# Tuning a nanobody against a DUF2938 protein

The target was a DUF2938 domain-containing protein from Rhodobacterales.

Target sequence: MDMDWTAIQQAALAGLIATGVIDLAGWARARWFGIIGPDWGLVGRWIWGLGVGRLVLRAQDKKTPAIPQERMLGWVFHYAVGIALALGFCGIDGFNWLTQPEPMVPTLYGLATVALPFCLMQPSLGAGFAARKTPNPTLARVNSLITHGVFGFGLYAGSLFLNLFQVGL

Starting nanobody, numbered sequentially along the chain: EVQLVESGGGLVQPGGSLRLSCAASGFTIFYYAMSWVRQAPGKGLEWIGRIKGFDTTKYNPSLKSLVTISRDNSKNTLYLQMNSLRAEDTATYYCARDAVGRPDAFDIWGQGTTVTVSS

Folding the sequences together gives this model.
Amino acid sequence: MDMDWTAIQQAALAGLIATGVIDLAGWARARWFGIIGPDWGLVGRWIWGLGVGRLVLRAQDKKTPAIPQERMLGWVFHYAVGIALALGFCGIDGFNWLTQPEPMVPTLYGLATVALPFCLMQPSLGAGFAARKTPNPTLARVNSLITHGVFGFGLYAGSLFLNLFQVGL
Amino acid sequence: EVQLVESGGGLVQPGGSLRLSCAASGFTIFYYAMSWVRQAPGKGLEWIGRIKGFDTTKYNPSLKSLVTISRDNSKNTLYLQMNSLRAEDTATYYCARDAVGRPDAFDIWGQGTTVTVSS
């Protein structure tokens, strides 16, 4: 099977757009409800630690001085994950979500991807499974669900945007 | 090369049934929305319906009760079942692959198969 590079590029662009949508939603929630977004510096420090063999960011690792560019590394990871999730959705729904956009299936997919932060990232950052070790686990869980639902809807919105402008590379 | 080849057309009596096939090569139909389109003599193209992920279908409301679209991903083949055929269903029937990122476009077409409904 030959790779359809145009479809893959459109999926990646839709993932980029969806990630931008959750960042805009995060800004709006911070502006109007005071909800603080993820600490991308700590995420970057965690990612850096993976490169030197450290699988978890422990309490003492959080106390070390910030490394240069850790916040940028966290932001790069954030967008890389958004693109990877959009490409992963192609493995489930093919390119149908790009050719025939509809809001339900991508939103459900986005919600399902909350398993990644609940089961992988949050435990690795010391927050426990589904943020159970944080001061307010319910708020953390709701915020994660909102973000991932908005990401899924953002895949739909991104596909609509790309169809309107017939973006191809 | 990417190719769609329709088959199964022919002469059928009013009230009869017919199943058209569309064999795809050079790509995997699982990843795409696939459509059936027809063109009656002297008329424009009429979209019949499509099938996409999880075998989800959508049909032209005027044809919904008369047609069923299905596919066999293991044979890379798309099907159109037509029932209770009438003379106005006489047309050339095409399968087409829905284009990614281009609205209202099909990027791959078959050659068509002709269905004639006549006494």
């Amino acid at each position: 099977m030959d790779m359809d590079w145009t479809a893959i590029q459109q999926a990646a662009l839709a993932g980029l757009i969806a990630t931008g949508v959750i960042d805009l939603a995060g800004w709006a929630r911070a502006r109007w409800f005071g909800i603080i977004g993820p600490d991308w510096g700590l995420v970057g420090r965690w990612i850096w630690g993976l490169g030197v063999g450290r699988l978890v960011l422990r309490a003492q690792d959080k106390k070390t001085p910030a490394i240069p560019q850790e916040r940028m590394l966290g932001w790069v990871f954030h967008y890389a994950v958004g693109i990877a999730l959009a490409l992963g959705f192609c493995g489930i729904d093919g390119f149908n979500w790009l050719t025939q956009p509809e809001p339900m299936v991508p939103t459900l997919y986005g919600l399902a991807t909350v398993a990644l932060p609940f089961c992988l990232m949050q435990p690795s950052l010391g927050a426990g499974f589904a943020a159970r070790k944080t001061p307010n686990p319910t708020l953390a869980r709701v915020n994660s669900l909102i973000t991932h639902g908005v990401f899924g809807f953002g895949l739909y919105a991104g596909s609509l945007f790309l169809n309107l402008f017939q973006v191809g590379l | 090369e990417v190719q769609l080849v329709e088959s199964g057309g022919g002469l059928v009596q009013p009230g009869g049934s017919l199943r058209l096939s569309c064999a795809a090569s050079g790509f995997t139909i699982f990843y795409y929305a696939m459509s059936w389109v027809r063109q009656a003599p002297g008329k424009g193209l009429e979209w019949i319906g499509r099938i996409k992920g999880f075998d989800t279908t959508k049909y032209n409301p005027s044809l919904k009760s008369l047609v069923t679209i299905s596919r066999d991903n293991s044979k890379n083949t798309l099907y159109l079942q037509m029932n209770s055929l009438r003379a106005e269903d006489t047309a050339t029937y095409y399968c087409a692959r829905d284009a990614v990122g281009r609205p209202d476009a099909f990027d791959i077409w078959g050659q068509g198969t002709t269905v004639t409904v006549s006494s």

All structures and binding effects described here were computed, not measured.

## Trial 1: Position 102

The nanobody received leucine in place of Arg102, a CDR3 residue that only grazed the target's Asn163 and Gln166. The mutation was expected to reduce affinity and was set aside. The model could not place the variant with confidence, a result that arginine's faint contacts did not explain.

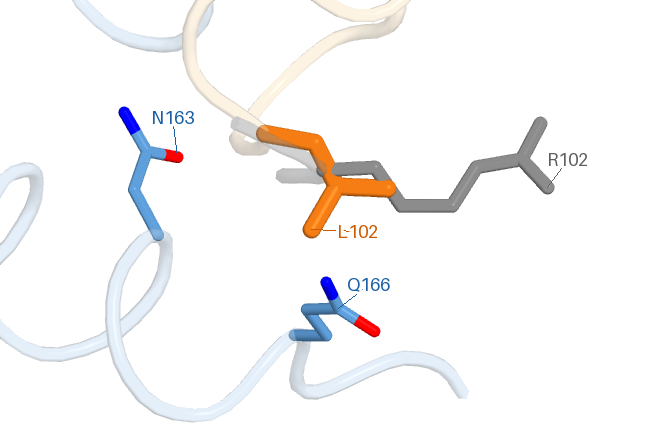
Leucine (orange) in place of Arg102 (gray), overlaid on the parent's pose, with target Asn163 and Gln166 in blue. In every panel, a dashed line is a polar contact in that particular model; the text follows the consensus of the predictions, so the two can differ.

## Trial 2: Positions 30 and 104

This trial put arginine in place of Phe30 in CDR1 and glycine in place of Asp104 in CDR3. Phe30 had brushed target Gly91, Ile92, Gly94 and Asn96, while Asp104 had no steady partner.

By the model, the variant was more likely to bind, and it became the parent sequence. Arg30 hydrogen-bonded to the backbone of target Gly91 and Ile92, and its own backbone bonded to Asn96. Carbonyls exposed at the end of a helix suit arginine's positive charge and hydrogen-bond donors, which may explain the gain. Gly104 made no lasting contact, but its contribution could not be separated.

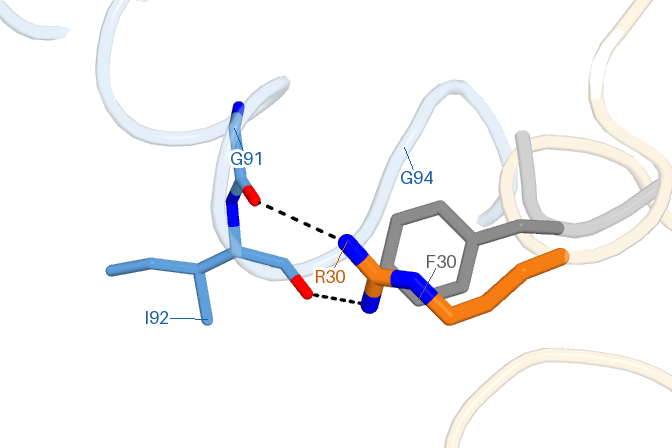
Arginine in place of Phe30, beside target Gly91, Ile92 and Gly94.

## Trial 3: Positions 50, 100 and 103

Lysine in place of Arg50 in CDR2 came with alanine in place of Val100 and arginine in place of Pro103 in CDR3. Arg50 had lain against target Gln100 and hydrogen-bonded to it. Val100 had rested on target Ala7, Gln10, Leu98 and Thr99, and Pro103 on Asn163.

Together the mutations were expected to enhance affinity, and all were carried forward. Lys50 kept the bond to target Gln100, which also gained bonds from the backbones of binder Ala100 and Asp98 and contact with Ala33. Binder Gly101 paired backbones with target Thr99. Arg103 found no steady partner, and binder Lys52 lost its contact with target Asn96 and its bond to the Gln100 backbone. The smaller alanine may have let the main chains approach, though no mutation was isolated.

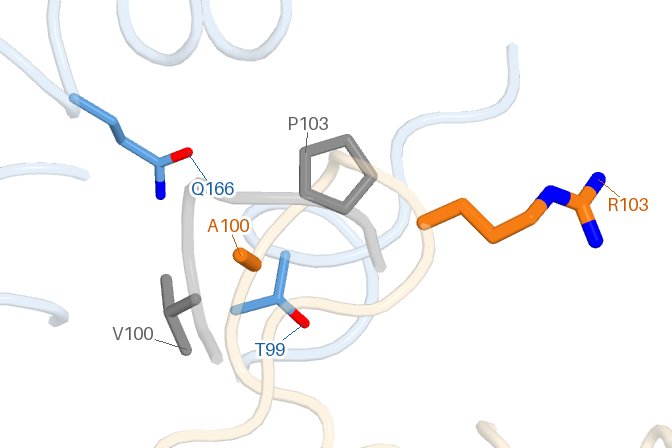
Alanine in place of Val100 and arginine in place of Pro103, with target Thr99 and Gln166.

## Trial 4: Positions 30 and 98

Isoleucine in place of Arg30 was paired with asparagine in place of Asp98 in CDR3. Arg30 had bonded to target Gly91, Ile92 and Asn96, and Asp98 to Gln100 through both side chain and backbone.

A large drop in affinity was expected, so the parent sequence stood. No reliable pose emerged. Isoleucine's side chain cannot form hydrogen bonds, and asparagine exchanges a charged acceptor for a neutral amide, so either could have been responsible.

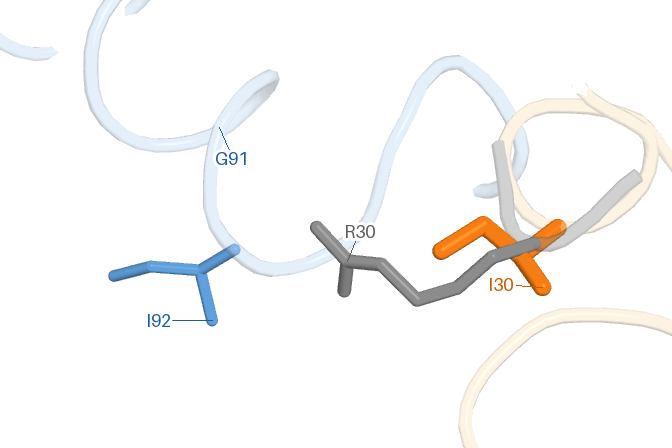
Isoleucine in place of Arg30, near target Gly91 and Ile92.

## Trial 5: Positions 27, 54 and 98

The variant had glutamate in place of Phe27 in CDR1, lysine in place of Phe54 in CDR2 and histidine in place of Asp98. The phenylalanines had leaned on target Asp2 and Ile92, respectively, and Asp98 had held Gln100.

The model judged it far less likely to bind, and it was discarded without a credible pose. Possible causes included repulsion between Glu27 and target Asp2, lost hydrophobic contact with Ile92 and disturbed bonding to Gln100.

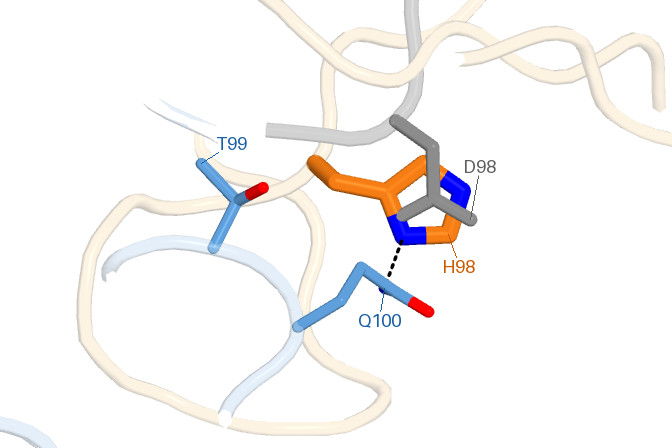
Histidine in place of Asp98, with target Thr99 and Gln100.

## Trial 6: Position 102

Leucine in place of Arg102 was tried on the current parent sequence, where the arginine skimmed target Gln166 and Val167. Predicted affinity was about the same, and the mutation was not kept. Leu102 only brushed target Asn163, apparently trading one marginal contact for another. The contrast with trial 1 suggested that its effect depended on the surrounding sequence.

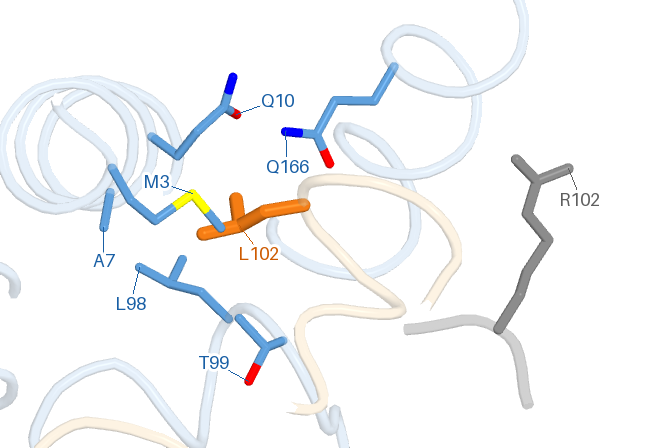
Leucine in place of Arg102, shown with target residues including Ala7, Gln10, Thr99 and Gln166.

## Trial 7: Positions 54 and 98

Tyrosine went in place of Phe54, which had touched target Ile92, and leucine in place of Asp98, the partner of target Gln100. The pair was expected to reduce affinity sharply and was rejected. The binding position became uncertain. Every variant lacking Asp98 had fared badly, hinting that its carboxylate mattered, but each carried other mutations, here a hydroxyl added near a hydrophobic residue.

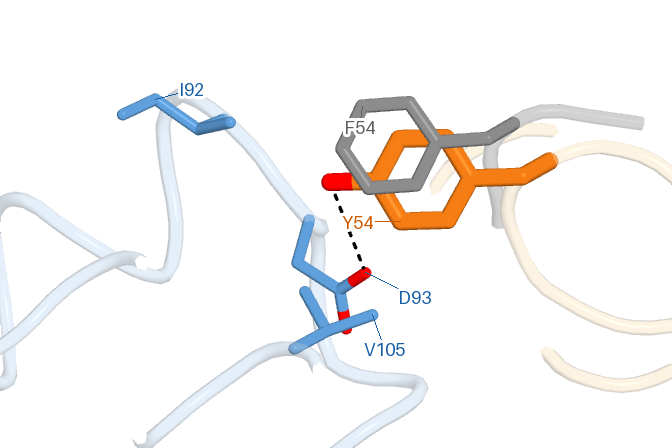
Tyrosine in place of Phe54, near target Ile92, Asp93 and Val105.

## Trial 8: Positions 102 and 105

Leucine in place of Arg102 was now combined with glycine in place of Ala105, also in CDR3. Arg102 had lightly touched target Gln166 and Val167, and Ala105 had no stable contact.

This variant was more likely to bind, by the model, and became the parent sequence. Leu102 settled against target Ala7, Gln10 and Thr99. Binder Arg103 formed a salt bridge with target Asp4, and the backbone of binder Gly101 bonded to Asn163. Gly105 had no steady contact, yet it was the only difference from trial 6. Its flexibility probably let the loop seat the leucine on these helical residues.

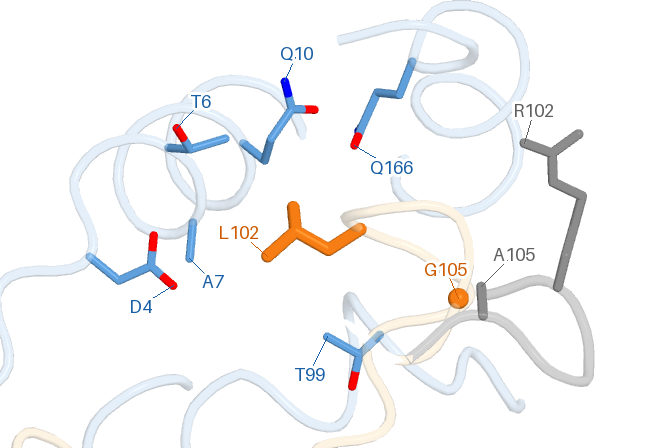
Leucine in place of Arg102 and glycine in place of Ala105, with target residues including Asp4, Ala7, Gln10 and Thr99.

## Trial 9: Positions 102, 103 and 104

Three starting residues returned: arginine in place of Leu102, proline in place of Arg103 and aspartate in place of Gly104. Leu102 had covered target Ala7, Gln10 and Thr99, Arg103 had paired with Asp4, and Gly104 had no regular partner.

Lower affinity was expected, and the parent sequence was retained. None of the restored residues held the target steadily, and binder Gly101 lost its bond to Asn163. Removal of both the leucine packing and the salt bridge was a likely cause.

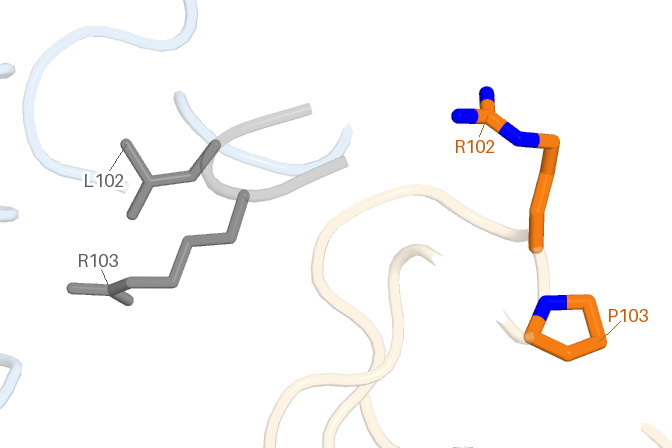
Arginine in place of Leu102 and proline in place of Arg103, with the parent overlaid on the new pose.

## Trial 10: Positions 32 and 101

Serine in place of Tyr32 in CDR1 accompanied leucine in place of Gly101 in CDR3. Tyr32 had bonded to target Asp4 and rested on Phe95, while Gly101 had bonded through its backbone to Thr99 and Asn163.

Binding was far less likely, by the model, and neither mutation was kept. There was no dependable pose. Serine was probably too short to replace tyrosine, and leucine may have crowded the closely paired backbones.

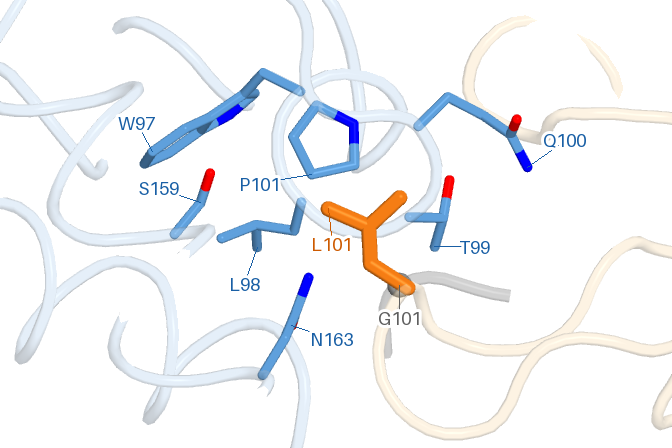
Leucine in place of Gly101, overlaid on the parent's pose, with target residues including Leu98, Thr99 and Asn163.

## Trial 11: Position 103

Proline alone was put in place of Arg103, the salt-bridge partner of target Asp4. It was expected to reduce affinity greatly and was dropped. The salt bridge vanished, along with binder Gly101's bonds to target Thr99 and Asn163 and Leu102's contact with Ala7. Proline's rigid ring may therefore have distorted the loop. The milder loss in trial 9, which included this mutation, again pointed to the influence of neighbouring residues.

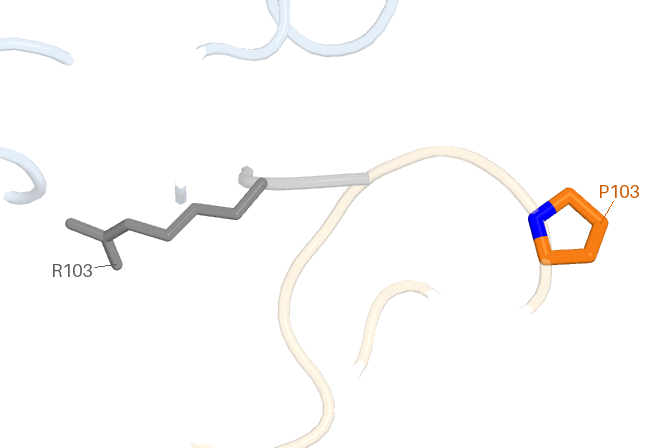
Proline in place of Arg103, with the parent overlaid on the new pose.

## Trial 12: Position 99

Serine was introduced in place of Ala99, a CDR3 residue lying against target Thr99. The mutation was expected to enhance affinity and entered the parent sequence. Ser99 kept the same contact, while binder Arg30 lost its backbone bond to target Asn96. These contacts did not explain the gain.

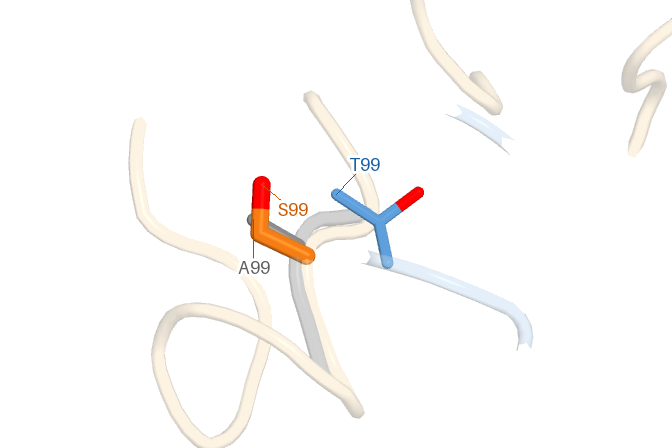
Serine in place of Ala99, beside target Thr99.

## Trial 13: Position 52

This trial put aspartate in place of Lys52, which had lain along target Gln100 from CDR2. By the model, the variant was much less likely to bind, leaving the parent sequence unchanged. It could not be positioned reliably. Aspartate lacks lysine's long aliphatic stem, and its negative charge may have been repelled by nearby target Glu102.

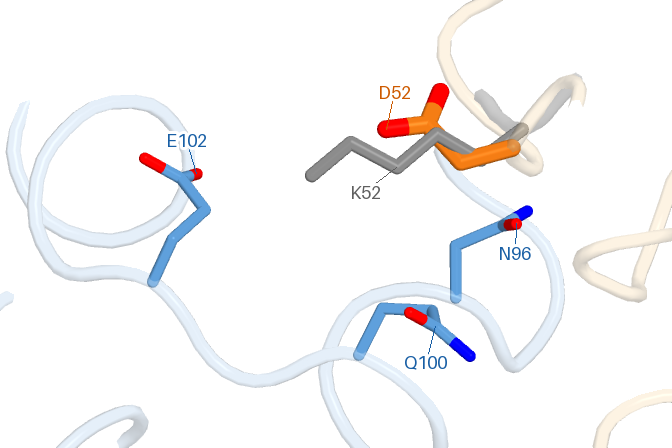
Aspartate in place of Lys52, overlaid on the parent's pose, with target Asn96, Gln100 and Glu102.

## Trial 14: Position 99

Threonine was tested in place of Ser99, which had touched target Thr99. Affinity was expected to fall, so serine stayed. The contact persisted, and binder Arg30 regained its backbone bond to target Asn96, leaving the loss unexplained by contacts. A branched side chain may have fitted the loop less well.

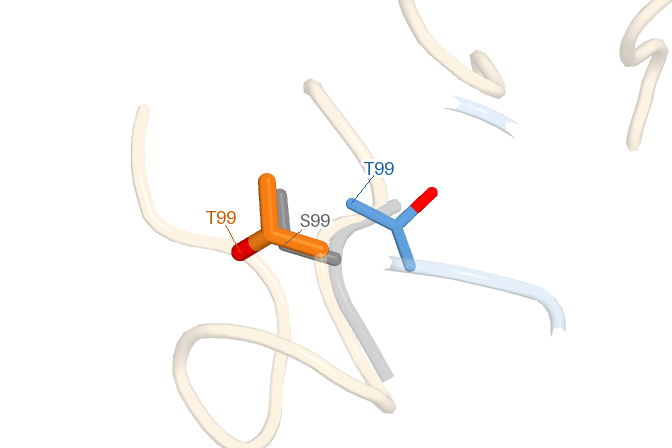
Threonine in place of binder Ser99, beside target Thr99.

## Trial 15: Positions 30, 32 and 101

The mutations were isoleucine in place of Arg30, arginine in place of Tyr32 and threonine in place of Gly101. On the target, Arg30 had engaged Gly91 and Ile92, Tyr32 had met Asp4 and Phe95, and Gly101 had bonded to Thr99 and Asn163.

The set was expected to reduce affinity severely and was not adopted. No convincing pose was found. Several anchors were probably disturbed at once, so no single mutation could be blamed.

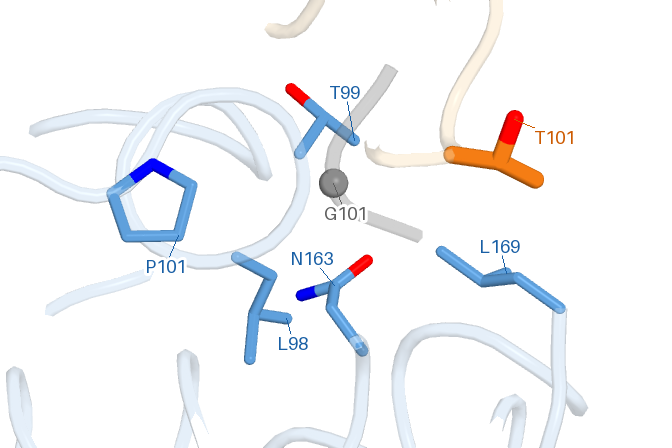
Threonine in place of Gly101, with target residues including Leu98, Thr99 and Asn163.

## What the predictions favored

The best design, from trial 12, had a confidently modelled interface and was far more likely to bind than the starting nanobody, by the model.

Final sequence: EVQLVESGGGLVQPGGSLRLSCAASGFTIRYYAMSWVRQAPGKGLEWIGKIKGFDTTKYNPSLKSLVTISRDNSKNTLYLQMNSLRAEDTATYYCARDSAGLRGGFDIWGQGTTVTVSS

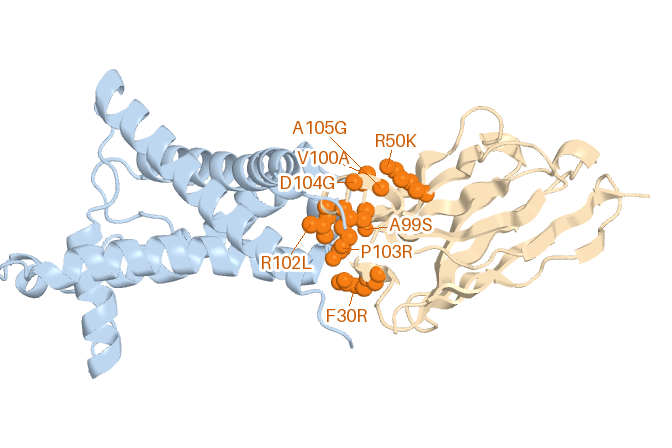
The final complex, with the target pale blue, the binder pale orange and side chains that differ from the start as orange spheres.

The predictions favored a binder that gripped target residues 91 to 100 with hydrogen bonds, many through the backbone. In CDR1, this meant a long donor, arginine, at position 30 and tyrosines at 31 and 32 against target Phe95. The backbones of binder Tyr31, Ala33 and Gly53 held target Asn96, and Phe54 covered Ile92. Binder Lys50, Lys52 and Asp98 surrounded target Gln100.

In CDR3, the model preferred small residues at 99 to 101, with serine ahead of alanine and threonine at 99. It favored hydrophobic Leu102 when Gly105 accompanied it, positive Arg103 opposite target Asp4, and a flexible stretch that included Gly104. The clearest things to avoid were aspartate at 52 and proline at 103. Replacing Arg30, Tyr32 or Asp98, or enlarging Gly101, also looked unfavorable, although those changes were only tested in combination.